Researcher: The target is an acyl dehydratase from Pseudomonadota: MTDQRLHFEEISVGMAWETGGIQVTEAHLLAFAGLSGDFYEIHMDDAYAQKLGYPGRVAHGILGLAMADGLKNRAQTQLAAIVSLGWRWRFTGPILIGDRLQAGIRVTALRPTRHADRGIVTLGFELRTQRGDVVQEGENDMMVHRRTGGATGSAGQPSHPAMPR

The starting design is a 75-residue minibinder: MARGKRFRSFAGFFLSMYEEDPEGFREFARNHAEEYLKRKGLDTSPESIERYAREFVRAVREGNEEIPREIAHFI

Predicted complex (target, then binder):
Amino acid sequence: MTDQRLHFEEISVGMAWETGGIQVTEAHLLAFAGLSGDFYEIHMDDAYAQKLGYPGRVAHGILGLAMADGLKNRAQTQLAAIVSLGWRWRFTGPILIGDRLQAGIRVTALRPTRHADRGIVTLGFELRTQRGDVVQEGENDMMVHRRTGGATGSAGQPSHPAMPR
Amino acid sequence: MARGKRFRSFAGFFLSMYEEDPEGFREFARNHAEEYLKRKGLDTSPESIERYAREFVRAVREGNEEIPREIAHFI
């Protein structure tokens, strides 16, 4: 069966898509607290959060990142990913229980590697709530398969920066 | 889809709270200052709380894009 995921040669800077949604629930916050060991009251106790001036419990910032990655992995558009190389991420507003998160994803860079069978794709993210607020944003560097063993840094496509050796 | 708010940092989020309700935001700042001082094992006298709260409010009003120290440990 032919691999239907986008391979490095099929990806262009400026390609963009939207993920599906996920509603943030109390169960998500409790599970993430248990997993991470972060039980700080702002995440656990509505009365505590409200005393501080928030509408209710605020999700862990890193839970938002984890959910953005999950939304990416369940989107209709999929890359032929080998491995995630890292994230650059900013928390720009609160996420509350009941919020529905959705991510906008855009290809911001393509970088060939010294290996002819793969390249690096940078994905830009905007994580939004149902109110339309962008509450987190960042980038994910992904190593992605090529379909063919073509030459790295094709002369006809100057959009990829050369890899230092 | 209508564009929602885009916060460049948490400082921008706090500025919008301040603009909507300055007195409510001062109380918000005092509550955060107290929790910060407790977590750091620092002096929690009313004078210290008020000093830290004033600095938080000032940072927000001045448009400082850095996260105020009073909430850095929550992020």

What does the site look like?

Modeller: One side includes the target's helical Tyr48, Lys51 and Leu52 and the loop from Gly53 to Pro55. The other includes Phe91 to Pro94, plus strand and loop residues between Glu126 and Glu137. All structures and outcomes here are computed predictions, plausible but not verified by measurement.

Researcher: What does His32Thr do in the binder's helix 2?

Modeller: The start has no reliable pose, so none of its residues has known contacts. Predicted binding is reduced. The variant's placement is also uncertain, leaving the loss unexplained.

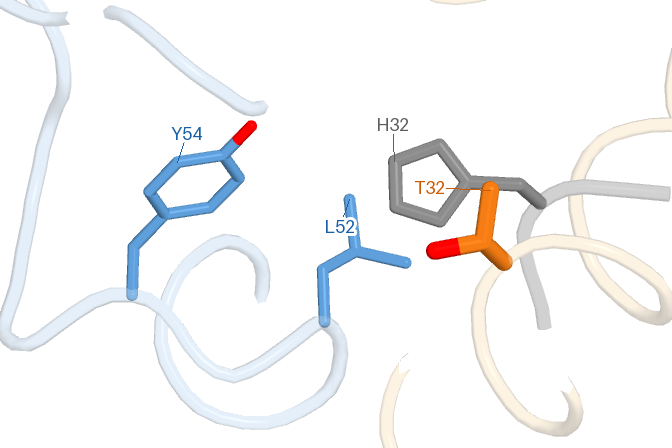
His32Thr, with the old side chain gray, the new one orange, and target Leu52 and Tyr54 blue. Here and below, any dashes link polar atoms that lie close in one sampled model; the text goes by what most predictions agree on, which may be fewer bonds.

Researcher: What about Gly4Ser in the opening loop, with Glu35Asp in helix 2?

Modeller: Predicted affinity is about the same, so neither is kept. This variant does adopt a defined pose: Asp35 hydrogen-bonds to target Tyr40 and Tyr48 and rests against Leu52, while Ser4 grazes target Arg131 and Asp133. Plausible contacts need not bring a gain.

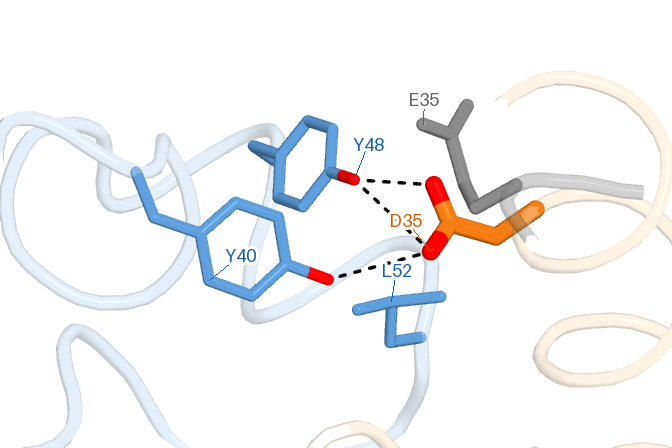
Glu35Asp with target Tyr40, Tyr48 and Leu52.

Researcher: And Phe13Ile in helix 1, together with Glu35Phe and, in the closing loop, Phe74Leu?

Modeller: The combination is predicted to weaken binding relative to the start. With no dependable pose and three simultaneous mutations, the cause stays open.

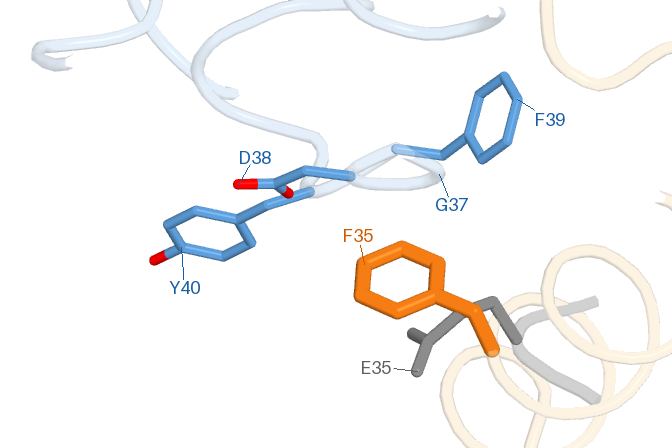
Glu35Phe, shown as an overlay, with target Gly37 to Tyr40.

Researcher: How does Asn31His fare in helix 2?

Modeller: Predicted affinity decreases. A small amide becomes a bulkier ring, but there is no settled interface to show why that matters.

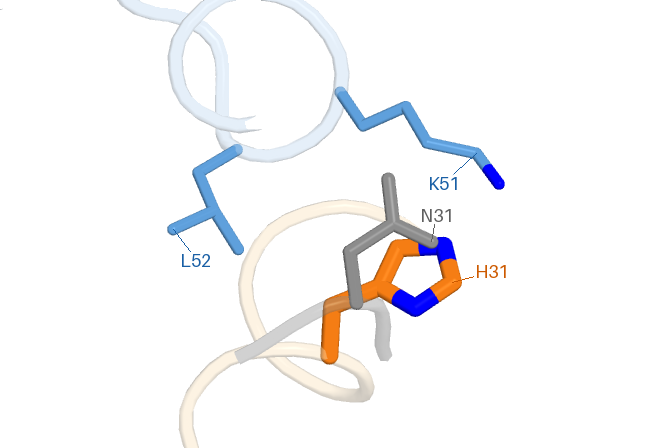
Asn31His with target Lys51 and Leu52.

Researcher: What about His32Ile?

Modeller: This step brings a predicted loss, with the pose still unresolved. Isoleucine and threonine both branch near the backbone, which helices tend to dislike, though that explanation is only a guess.

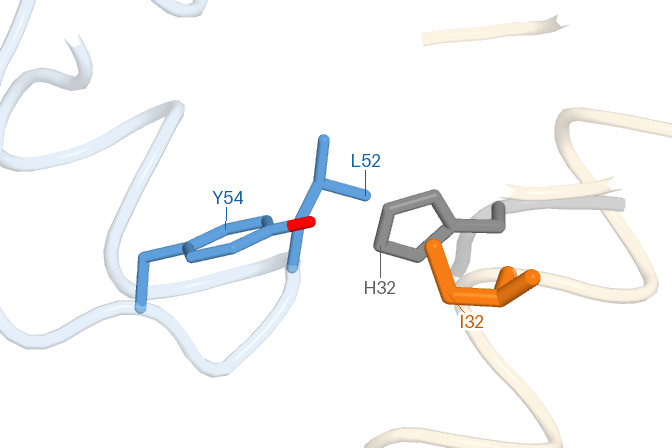
His32Ile with target Leu52 and Tyr54.

Researcher: And Lys5Asn, in the opening loop?

Modeller: Predicted binding is essentially unchanged. Removing this positive charge yields no clear pose, and the start remains the running best.

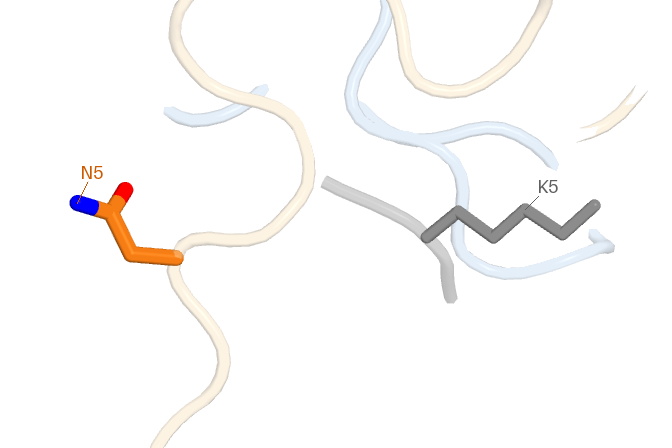
Lys5Asn as an overlay, with no target residue near enough to draw.

Researcher: What happens with Arg6Pro in that loop and Met17Arg in helix 1?

Modeller: Predicted binding is greatly improved, and this becomes the running best. The binder now has a defined pose, with Pro6 against target Gly132 and Asp133, and Arg17 hydrogen-bonding to the backbone of target Gly53. Proline may stiffen the loop while arginine secures the other side of the site, but neither is tested alone.

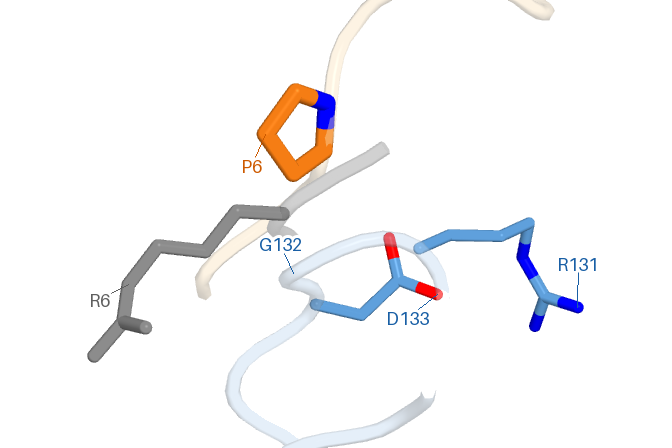
Arg6Pro as an overlay, with target Arg131, Gly132 and Asp133.

Researcher: With those two carried forward, what does Phe28Ser do in helix 2?

Modeller: Phe28 lies against target Leu52 and Gly53. Predicted affinity hardly moves, so phenylalanine stays. Serine only skims target Gln50 to Gly53. Elsewhere, Arg17 gains contact with target Pro55, and binder Ile75 loses a backbone hydrogen bond to target Gly61. The ring seems dispensable.

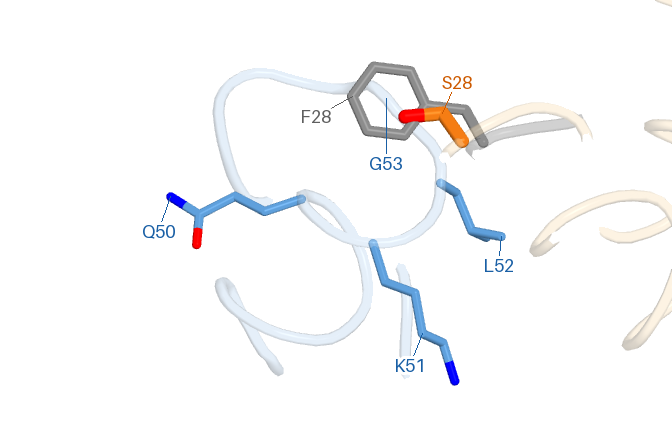
Phe28Ser with target Gln50 to Gly53.

Researcher: What about Phe7Arg and Ser9Leu in the opening loop?

Modeller: Phe7 sits against target Gly93, Pro94, Asp133 and Val135, and its backbone hydrogen-bonds to Asp133 and Val134. Ser9 pairs backbone to backbone with target Thr92. The predicted loss is large, and the binder no longer holds a clear pose. Arginine probably suits the ring's largely nonpolar seat poorly, although leucine may contribute too.

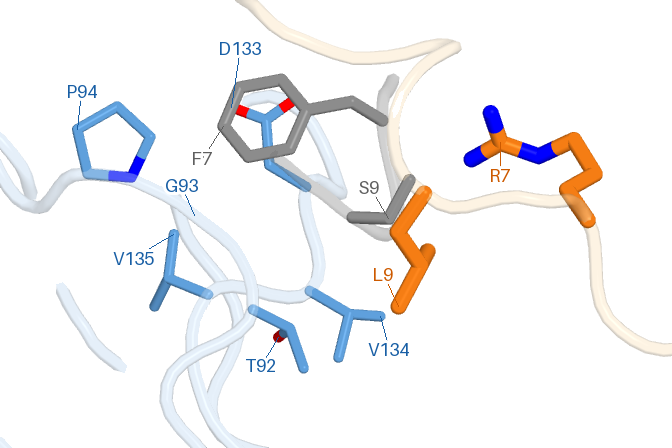
Phe7Arg and Ser9Leu as an overlay, with target Thr92 to Pro94 and Asp133 to Val135.

Researcher: And Phe10Val, in helix 1?

Modeller: Phe10 covers target Phe91 to Pro94 and shares a backbone hydrogen bond with Thr92. Predicted affinity is far lower. Valine keeps that bond but touches only Thr92, and the backbone bonds from binder Ser9 and Ile75 disappear. It seems too short to cover this surface and support the neighbouring loop.

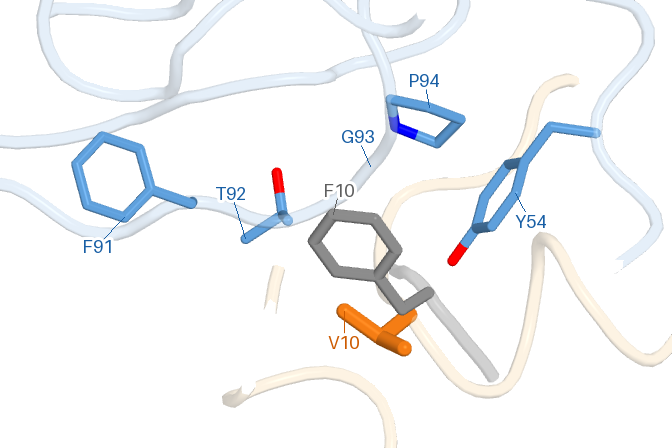
Phe10Val with target Tyr54 and Phe91 to Pro94.

Researcher: How does Phe28Met compare?

Modeller: It replaces the ring lying on target Leu52 and Gly53, and predicted binding stays about level, so it is not kept. Methionine touches the same pair. Binder Phe14 gains contact with target Gly53, while Asn31 loses its hydrogen bond to the backbone of target Lys51. Position 28 again looks tolerant.

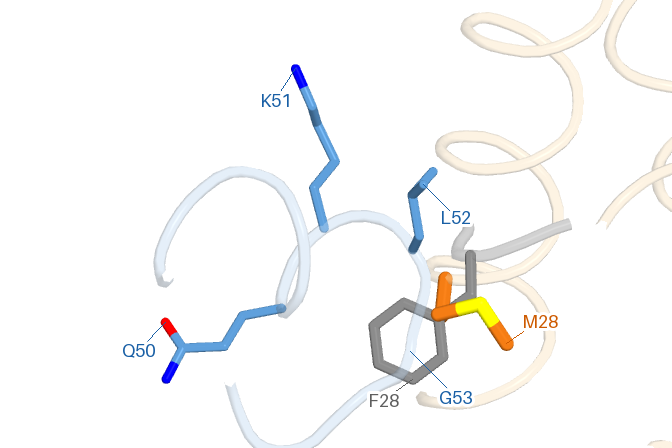
Phe28Met with target Gln50 to Gly53.

Researcher: What do Phe13Glu and Glu35Gly do together?

Modeller: Phe13 contacts target Tyr54 and Pro94, while Glu35 leans on and hydrogen-bonds to target Tyr48. The pair is predicted to weaken binding sharply, and the pose becomes uncertain. A charge between those two rings is probably costly, and glycine may also loosen helix 2.

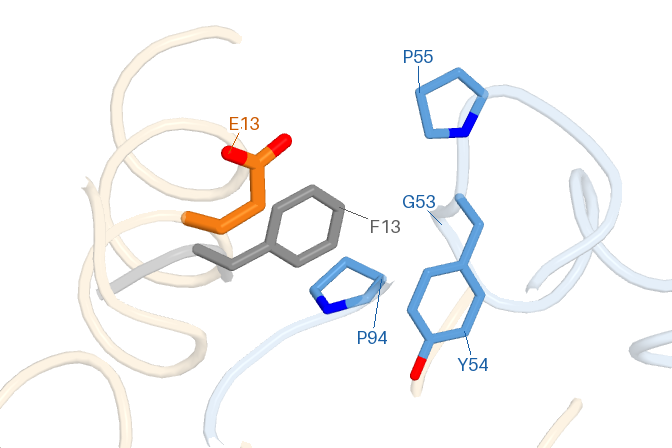
Phe13Glu as an overlay, with target Gly53, Tyr54, Pro55 and Pro94.

Researcher: And Ser9Asp alone?

Modeller: Ser9 makes its backbone bond with target Thr92. Predicted affinity decreases steeply. Aspartate loses the bond and merely brushes target Thr92 and Val134. A backbone contact can still depend on the side chain, and a larger, charged one may prevent the close approach.

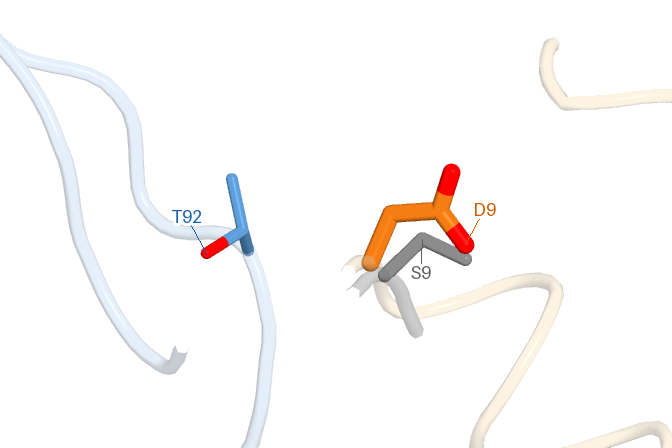
Ser9Asp with target Thr92.

Researcher: What about Pro68Val, in helix 4?

Modeller: Pro68 has no lasting contact with the target. There is a large predicted gain, and Val68 joins the running best. Valine makes no steady contact either, but binder Arg69 now hydrogen-bonds to the backbone of target Phe91, while Ile75 loses its bond to target Gly61. Proline lacks the backbone hydrogen that helices use, so its removal may let helix 4 form better.

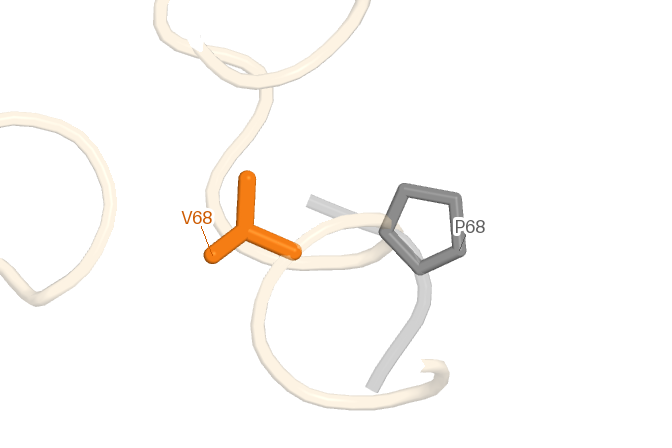
Pro68Val as an overlay, with no target residue near enough to draw.

Researcher: On that design, what comes of Arg8Met, Ser9Ala and Arg69Val?

Modeller: Arg8, in the opening loop, forms a salt bridge with target Glu126 and touches Val134. Ser9 and Arg69 bond to the backbones of target Thr92 and Phe91, respectively. Predicted binding is greatly reduced. Met8 and Val69 make no stable contacts, and Ala9 only glancing ones. Binder Pro6 and Phe7 lose contacts too, suggesting that the whole loop loosens, though no single mutation can be blamed.

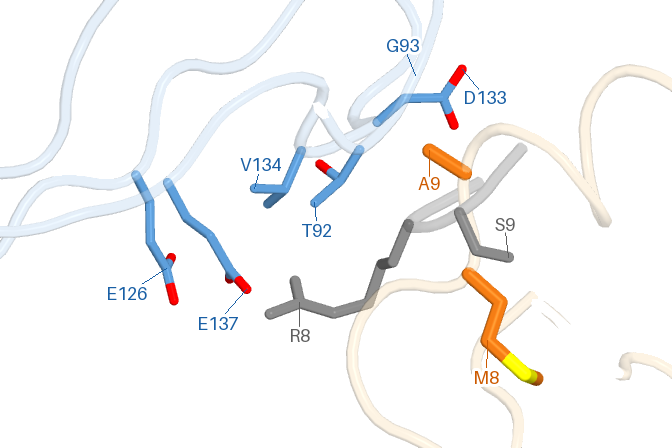
Arg8Met and Ser9Ala with target residues including Thr92, Glu126 and Val134.

Researcher: And Phe10Tyr with Phe13Leu?

Modeller: Phe10 spans target Phe91 to Pro94, and Phe13 bridges target Tyr54 and Pro94. Predicted affinity is much lower, and the pose shifts. Tyr10 reaches target Tyr54 but loses Phe91 and the Thr92 backbone bond, while Leu13 just grazes Pro94. Binder Pro6 and Phe7 lose contacts, and Arg69 approaches the similarly charged target Arg90. The added hydroxyl, the missing ring, or both may spoil the fit.

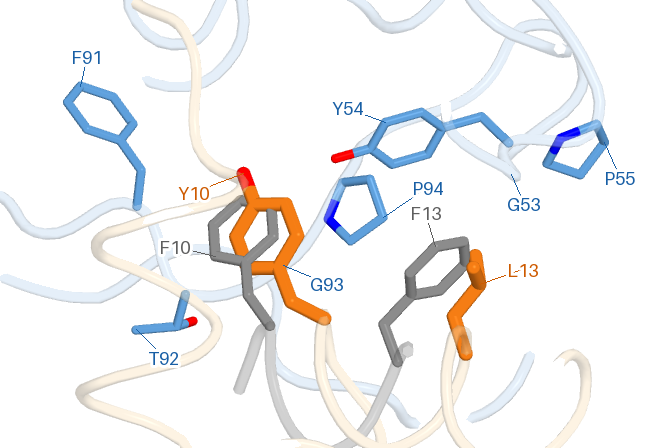
Phe10Tyr and Phe13Leu with target Gly53 to Pro55 and Phe91 to Pro94.

Researcher: What does Arg69Thr do by itself?

Modeller: Arg69 bonds to the backbone of target Phe91. Predicted binding is effectively unchanged, and arginine stays. Threonine makes no lasting contact, so that bond appears to add little. It probably explains neither the gain from Pro68Val nor the loss in the step containing Arg69Val.

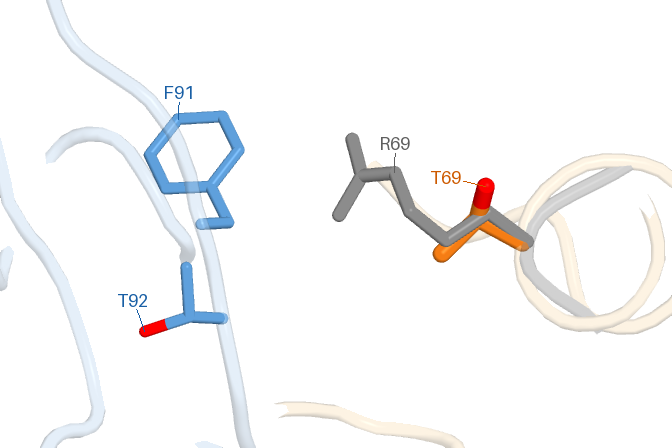
Arg69Thr with target Phe91 and Thr92.

Researcher: How about Phe13His with Arg69Met?

Modeller: The old residues touch target Tyr54 and Pro94, and target Phe91, respectively. A large predicted loss follows. His13 keeps Pro94 but loses Tyr54, and Met69 scarcely reaches Phe91. Since position 69 tolerates threonine, the smaller, more polar ring at 13 is the likelier cause.

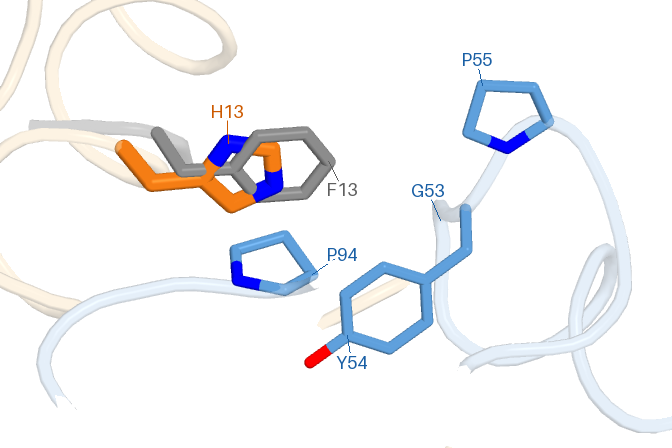
Phe13His with target Gly53, Tyr54, Pro55 and Pro94.

Researcher: What about Phe28Ser, His32Thr and Phe74Ile together?

Modeller: Phe28 rests on target Lys51 to Gly53. His32 touches target Leu52 and hydrogen-bonds to its backbone, and Phe74 contacts target Ile42 and Tyr54. Predicted affinity increases, and all three are kept. Ser28 sits against Leu52, while Thr32 only brushes Leu52 and Ile74 only brushes Tyr54. Binder Phe13 and Arg17 gain contact with target Pro55, and Glu35 loses its bond to target Tyr48.

Smaller side chains may let helix 1 settle closer. Yet in earlier designs Phe28Ser alone is neutral and His32Thr alone is a predicted loss, and Phe74Ile is never isolated, so the credit belongs to the combination.

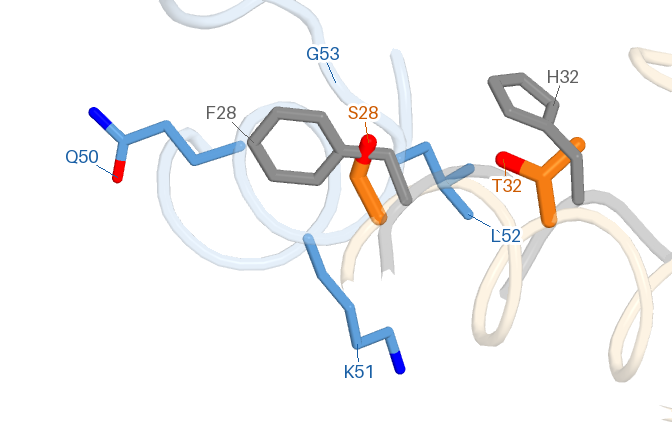
Phe28Ser and His32Thr with target Gln50 to Gly53.

Researcher: How does that design compare with the rest?

Modeller: It is the best overall, with far higher predicted affinity than the start. It carries Arg6Pro, Met17Arg, Phe28Ser, His32Thr, Pro68Val and Phe74Ile: MARGKPFRSFAGFFLSRYEEDPEGFRESARNTAEEYLKRKGLDTSPESIERYAREFVRAVREGNEEIVREIAHII

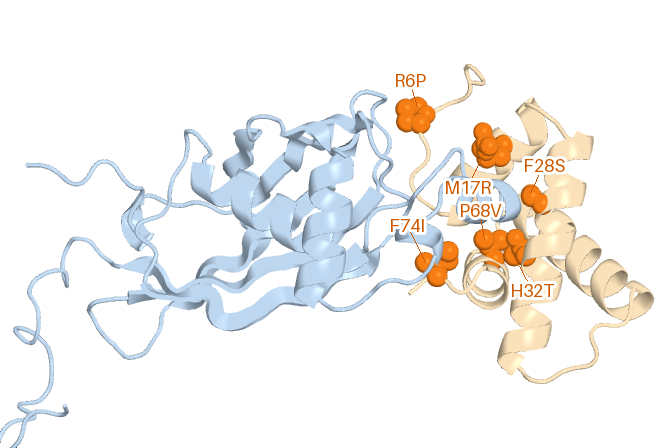
The final complex, with the target pale blue, the binder pale orange, and side chains that differ from the start as orange spheres.

Researcher: What does this target want from a binder?

Modeller: The predictions favor phenylalanines at binder positions 7, 10 and 13, gathered around target Pro94 and reaching Val135, Phe91 and Tyr54. The evidence is cleanest for Phe10, the only one changed alone. They also favor backbone pairing with target Thr92 and Val134, a small serine at 9, and probably arginine at 8 opposite target Glu126. Pro6 and Arg17 are favored as a pair, and valine is preferred to proline at 68, away from the interface.

Positions 28 and 69 look tolerant, and smaller residues at 28, 32 and 74 are favored together. The changes to avoid, on these predictions, are shrinking the three central rings, making them polar or charged, and adding bulk or charge at position 9.